Interface edits in a minibinder against an HPr family phosphocarrier protein

The target was an HPr family phosphocarrier protein from Domibacillus sp. DTU_2020_1001157_1_SI_ALB_TIR_016.

Target sequence: MVEKKVIVQLQNGLQARGAAHFVQKASNFESNITIVLKQRKFIAAKSIMGVMASAIKKGEEVMLVADGSNEQKSEAALEAFLLNQE

Starting binder sequence: SLLEKIEKIFEKLAKLVKEGGEDSEKLIEKNKKELDKLLVKVVIEIEEKGVKVDFSEIEEKLDELEEMEGVPEDLLEFKKNFRKLIKQVEN

No binding measurements entered this work; every structure and outcome was predicted.

Trial 1 changed the binder from V to Q at position 43 in helix 2 and F to L at position 78 in helix 4, where the old residues touched target A20 and M49, respectively. The edits were predicted to make binding far less potent, and the starting design remained the running best. No reliable complex emerged. A polar amide may have suited the nonpolar contact poorly, or the aromatic ring may have been needed.

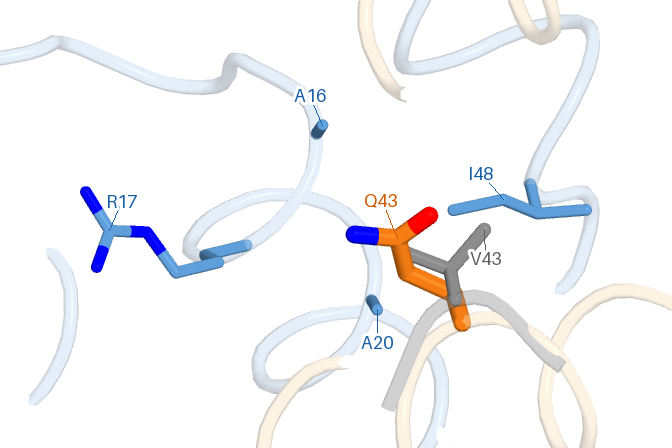
V to Q at position 43 near target A16, R17, A20 and I48, with the old side chain gray, the new one orange and target residues blue. Here and below, any dashes link polar atoms that lie close in one sampled model; the text counts only contacts that most of the models share.

Trial 2 combined D to V at position 36, V to I at 40 and N to W at 81. Binder D36 had hydrogen-bonded to target S47 and the I48 backbone, V40 had touched target V23 and I48, and N81 target A53. The computed outcome was a large loss. The binder could not be placed with confidence, possibly because valine cannot accept the hydrogen bonds that aspartate did.

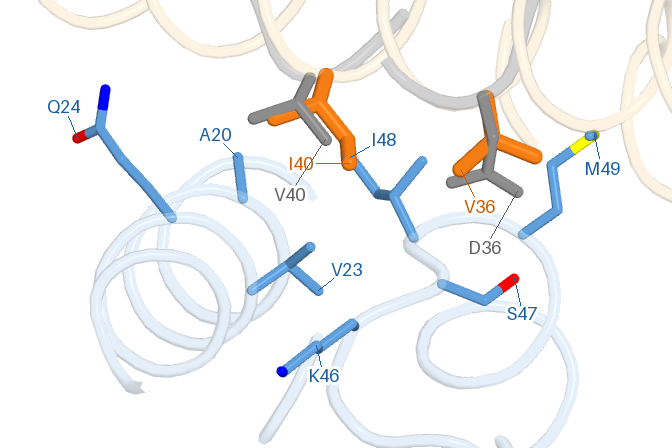
V to I at position 40 and D to V at 36, overlaid on the earlier pose near target V23, S47 and I48.

Trial 3 made three edits in helix 2: D to S at position 36, E to L at 47 and E to V at 48. Besides the D36 hydrogen bonds, binder E47 had lain against target R17, while E48 had no lasting contact. The result was a worse predicted binder. Its placement was uncertain, but removing three carboxylates plausibly cost polar interactions.

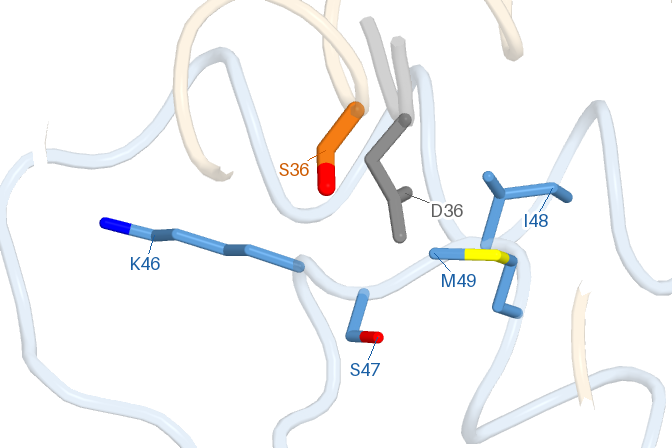
D to S at position 36 near target S47, I48 and M49.

Trial 4 paired D to Y at position 36, beside target S47, with L to K at 85, where leucine had rested on target I48 and M52. Binding was expected to be far less potent. No dependable arrangement was found; a bulky ring at the hydrogen-bonding site and a charge against hydrophobic residues were both possible causes.

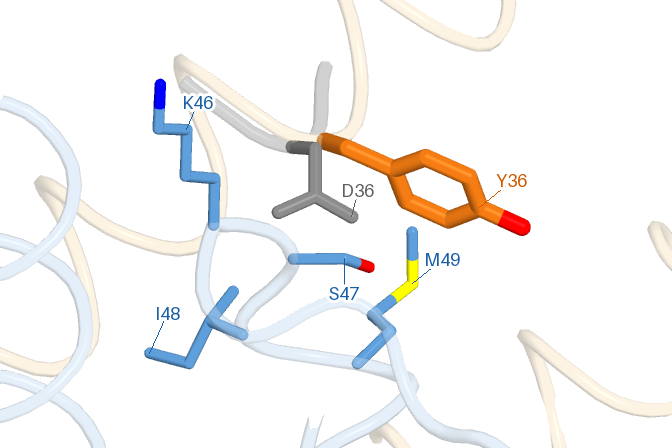
D to Y at position 36, overlaid on the earlier pose near target S47, I48 and M49.

Trial 5 made V to I at position 43 and I to Y at 44. Both old residues had touched target A20, and binder I44 also reached target H21 and Q24. The predicted outcome was a wash, and the starting design was retained. I43 added target I48 while Y44 kept only Q24, so the effects may have offset each other.

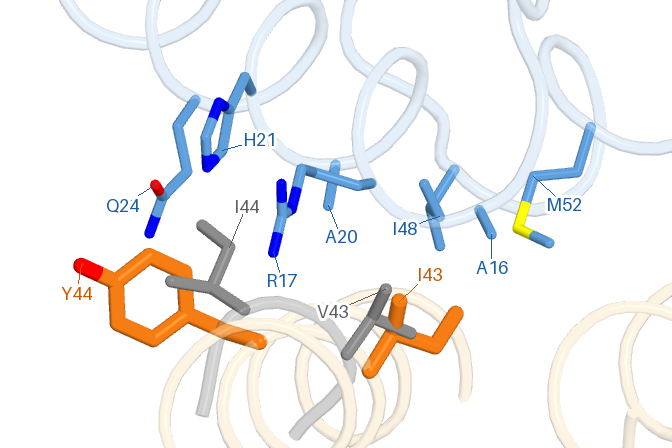
V to I at position 43 and I to Y at 44 near target A20, H21, Q24 and I48.

Trial 6 made E to D at position 47, against target R17, and L to I at 65, a helix 3 site without steady target contact. This gave a far better predicted binder, which became the running best. D47 formed a salt bridge with target R17 and a hydrogen bond to H21. The binder's V89 backbone also bonded to R17, although D36 lost its packing on target M49 and L85 on M52. The shorter acid probably placed its charge better, though neither edit was tested alone.

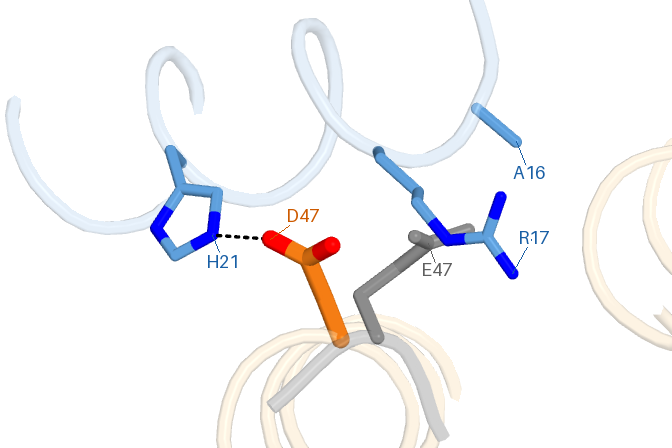
E to D at position 47 near target R17 and H21.

Trial 7 made L to F at position 39, D to S at 74 and F to A at 82. Binder L39 had rested on target M49, F82 had grazed it, and D74 had no persistent contact. Binding was predicted to be more potent, and all three edits joined the running best. F39, A82 and N81 now all met target M49. Moving an aromatic ring from helix 4 to helix 2 may have fitted the flexible methionine better.

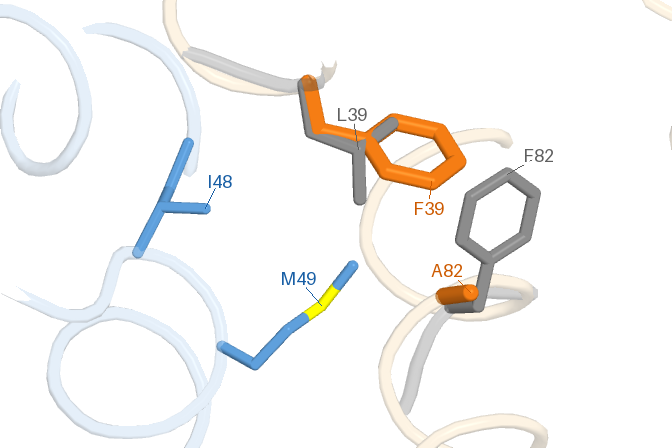
L to F at position 39 and F to A at 82 near target I48 and M49.

Trial 8 altered three residues touching target M49: F to Y at position 39, F to L at 78 and N to D at 81. The modelled outcome against the running best was a large loss. All three still touched M49, so the contacts did not explain it, though a hydroxyl and a charge might be costly beside a nonpolar side chain.

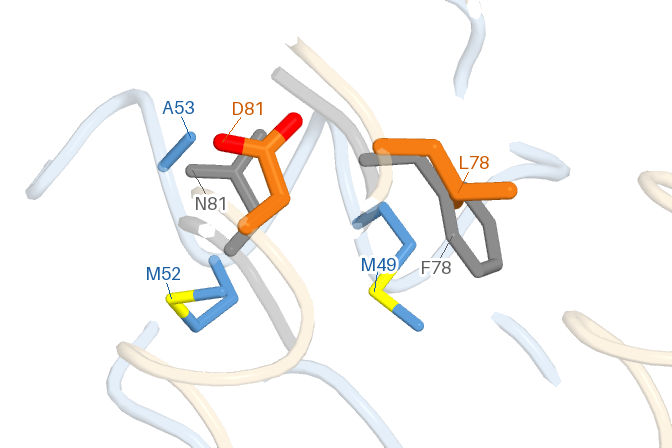
N to D at position 81 and F to L at 78 near target M49, M52 and A53.

Trial 9 made A to L at position 82 and K to L at 84, which had touched target M49 and M52, respectively. Predicted binding was essentially unchanged, and the edits were dropped. Both contacts persisted and binder Q88 reached target Q15, suggesting that leucine fitted at these helix 4 sites but added little.

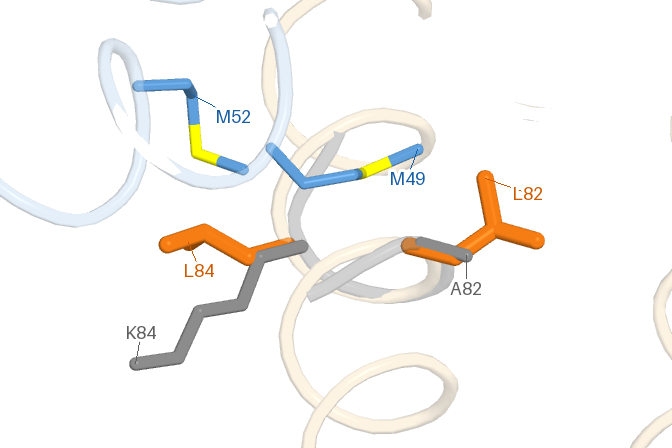
K to L at position 84 and A to L at 82 near target M49 and M52.

Trial 10 made F to I at position 39, on target M49, and E to H at 48, which by then touched target H21. The pair was expected to bind less potently. Both contacts remained and I39 added target I48, leaving the decline unexplained, although a branched side chain may cover methionine less well than a ring.

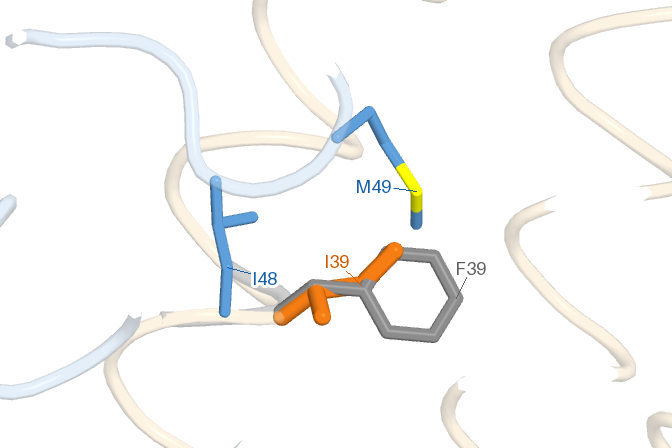
F to I at position 39 near target I48 and M49.

Trial 11 combined F to V at position 39, on target M49, with D to Q at 47, the partner of target R17 and H21. The computed outcome was a large loss. V39 touched target I48 and M49, and Q47 touched A16 and R17, but the salt bridge and H21 hydrogen bond were gone. Binder I44 also left target H21 and Q24. Losing the charge probably contributed.

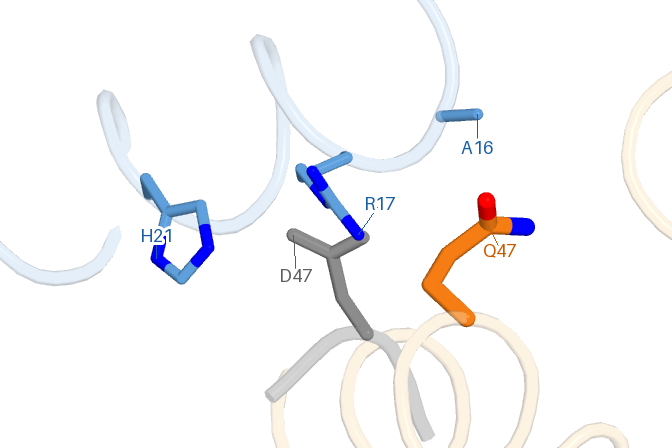
D to Q at position 47 near target A16, R17 and H21.

Trial 12 edited the same contacts, with F to I at position 39 and D to W at 47. The prediction was a far worse binder. I39 again met target I48 and M49, while W47 lay against A16, R17 and A20, with a backbone hydrogen bond to R17. Binder V43 lost target R17 and A20. Neither the bulk nor a new bond from binder E48 to target H21 seemed to replace the salt bridge.

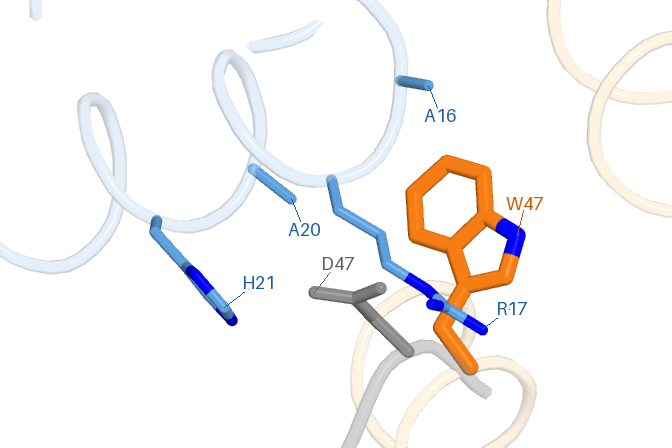
D to W at position 47 near target A16, R17, A20 and H21.

Trial 13 made F to M at position 78, on target M49, and N to R at 91, a loop residue that grazed target R17. Modelled binding was less potent. M78 scarcely reached M49, and R91 stayed marginal. Thinner packing or repulsion between the arginines could have been responsible.

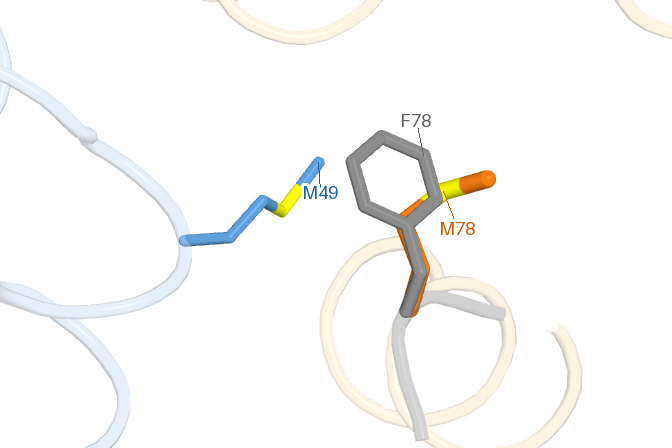
F to M at position 78 near target M49.

Trial 14 made F to M at position 39, on target M49, and Q to E at 88, which had touched target A16 and M52 and hydrogen-bonded to the A16 backbone. The predicted outcome was a loss. These contacts survived and binder K84 gained a bond to the target M52 backbone, so the cause was unclear; the missing ring and added charge were both candidates.

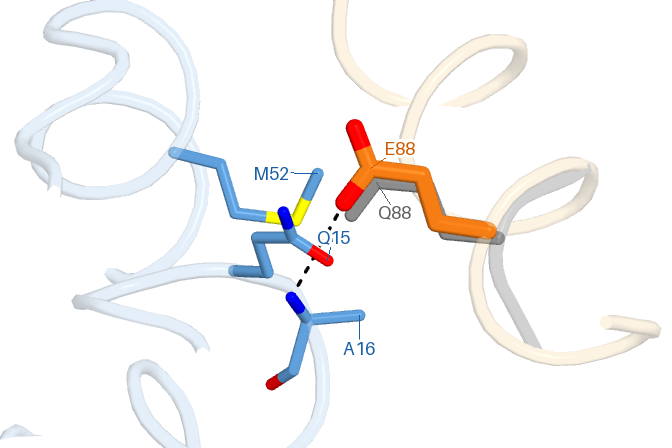
Q to E at position 88 near target Q15, A16 and M52.

Trial 15 made V to Y at position 43, N to W at 81 and A to R at 82. Binder V43 had sat among target R17, A20 and I48, and the other two against M49. The result was a far worse predicted binder. No trustworthy complex was obtained, perhaps because three larger side chains crowded the interface.

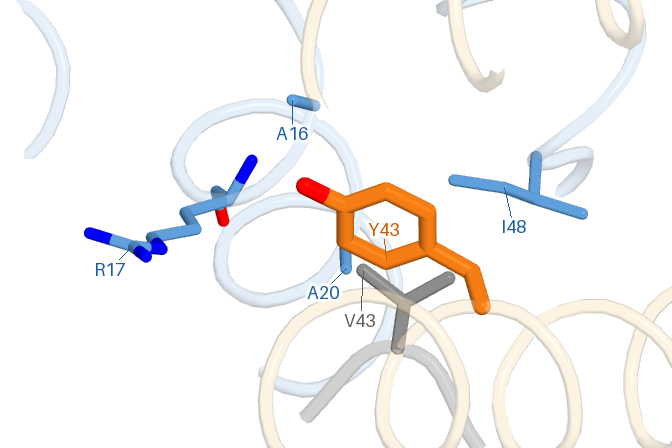
V to Y at position 43 near target R17, A20 and I48.

Trial 16 made I to F at position 44, I to L at 46 and D to E at 47. Binder I44 had touched target A20, H21 and Q24, I46 had brushed R17, and D47 had held the salt bridge. Binding was computed to be far less potent. F44 kept its partners, L46 had none, and E47 retained the H21 hydrogen bond without the salt bridge. As in trial 6, the acid's length appeared to matter.

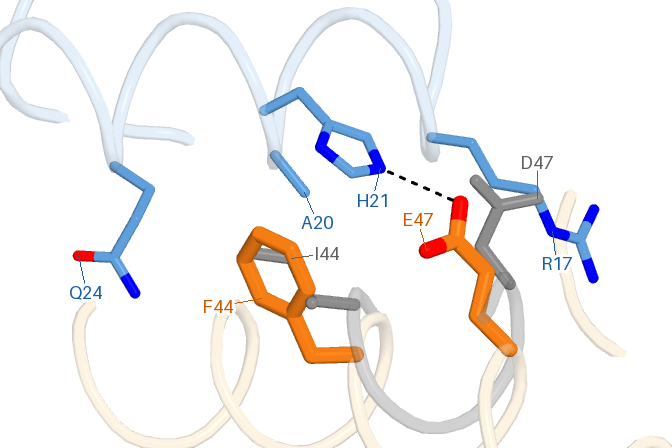
I to F at position 44 and D to E at 47 near target R17, A20, H21 and Q24.

Trial 17 made V to I at position 43, among target R17, A20 and I48, and E to S at 48, on target H21. The modelled outcome was a loss. I43 no longer reached target I48, and S48 lost H21. Since I43 had appeared in the neutral trial 5, the serine was a plausible cause, although the backgrounds differed.

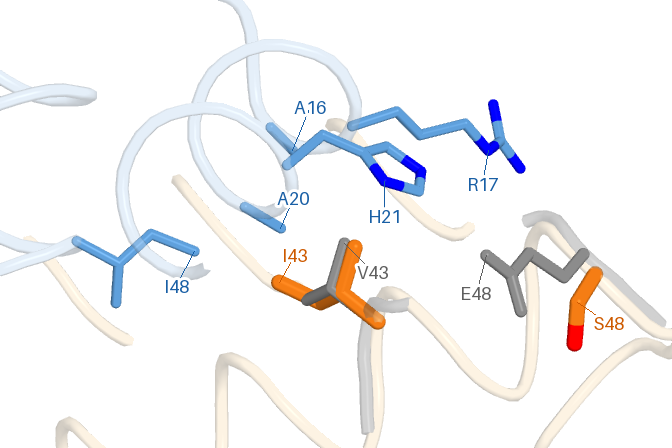
V to I at position 43 and E to S at 48 near target R17, A20, H21 and I48.

Trial 18 made N to A at position 81, on target M49, and L to I at 85, on target A16, I48 and M52. Predicted binding hardly changed, and the running best stood. A81 kept M49, while I85 exchanged A16 for M49, probably preserving similar hydrophobic coverage.

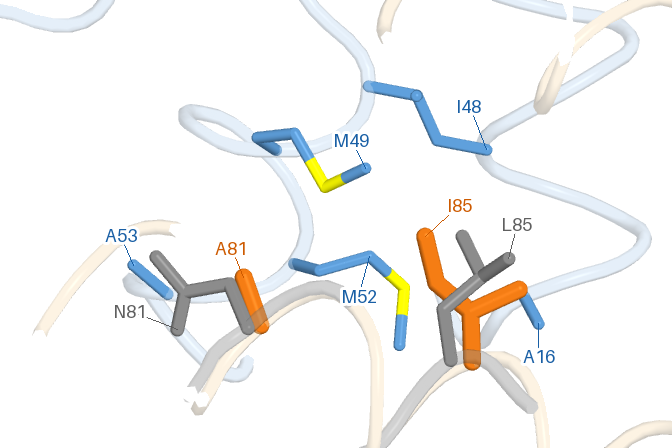
L to I at position 85 and N to A at 81 near target A16, I48, M49 and M52.

Trial 19 made I to A at position 46, which had brushed target R17, and E to S at 59 in helix 3, which had no stable contact. The variant was expected to bind less potently. Neither new residue engaged the target, and binder K84 lost target M52. The contacts explained little; altered packing within the binder was one possibility.

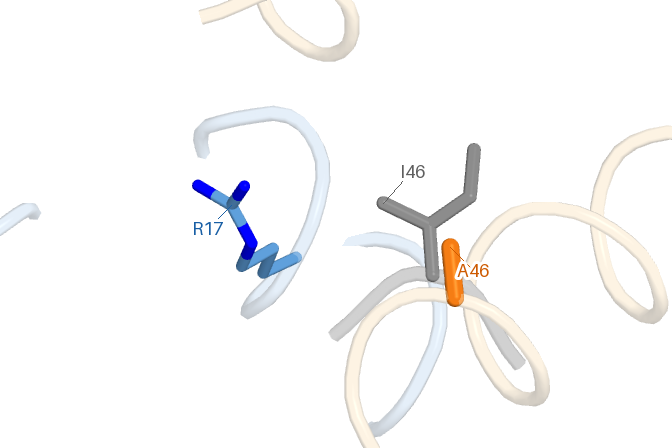
I to A at position 46 near target R17.

The overall best design came from trial 7 and was predicted to bind far better than the start, with a confidently modelled interface. It carried L to F at position 39, E to D at 47, L to I at 65, D to S at 74 and F to A at 82.

Final binder sequence: SLLEKIEKIFEKLAKLVKEGGEDSEKLIEKNKKELDKLFVKVVIEIDEKGVKVDFSEIEEKLDEIEEMEGVPESLLEFKKNARKLIKQVEN

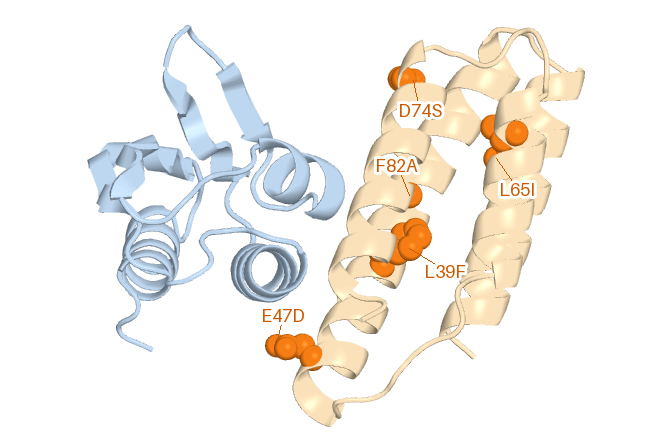
The final complex, with the target pale blue, the binder pale orange and side chains that differ from the start as orange spheres.

The predictions favored a hydrophobic face on binder helices 2 and 4, flanked by two aspartates. D36 hydrogen-bonded to target S47 and the I48 and M49 backbone, and D47 paired with target R17 and H21. Between them, aliphatic V40, V43 and I44 covered the target around A20, V23 and I48, and aromatic F39 and F78 met target M49. Binder L85 lay on target I48 and M52, neutral Q88 bonded to the target A16 backbone, and E48 touched target H21. Nonpolar replacements were tolerated at positions 81, 82, 84 and 85. The predictions disfavored variants that replaced either aspartate or either phenylalanine, put Q or Y at 43 or W at 81, or added charge beside the target methionines, although each of these edits was tested only alongside others.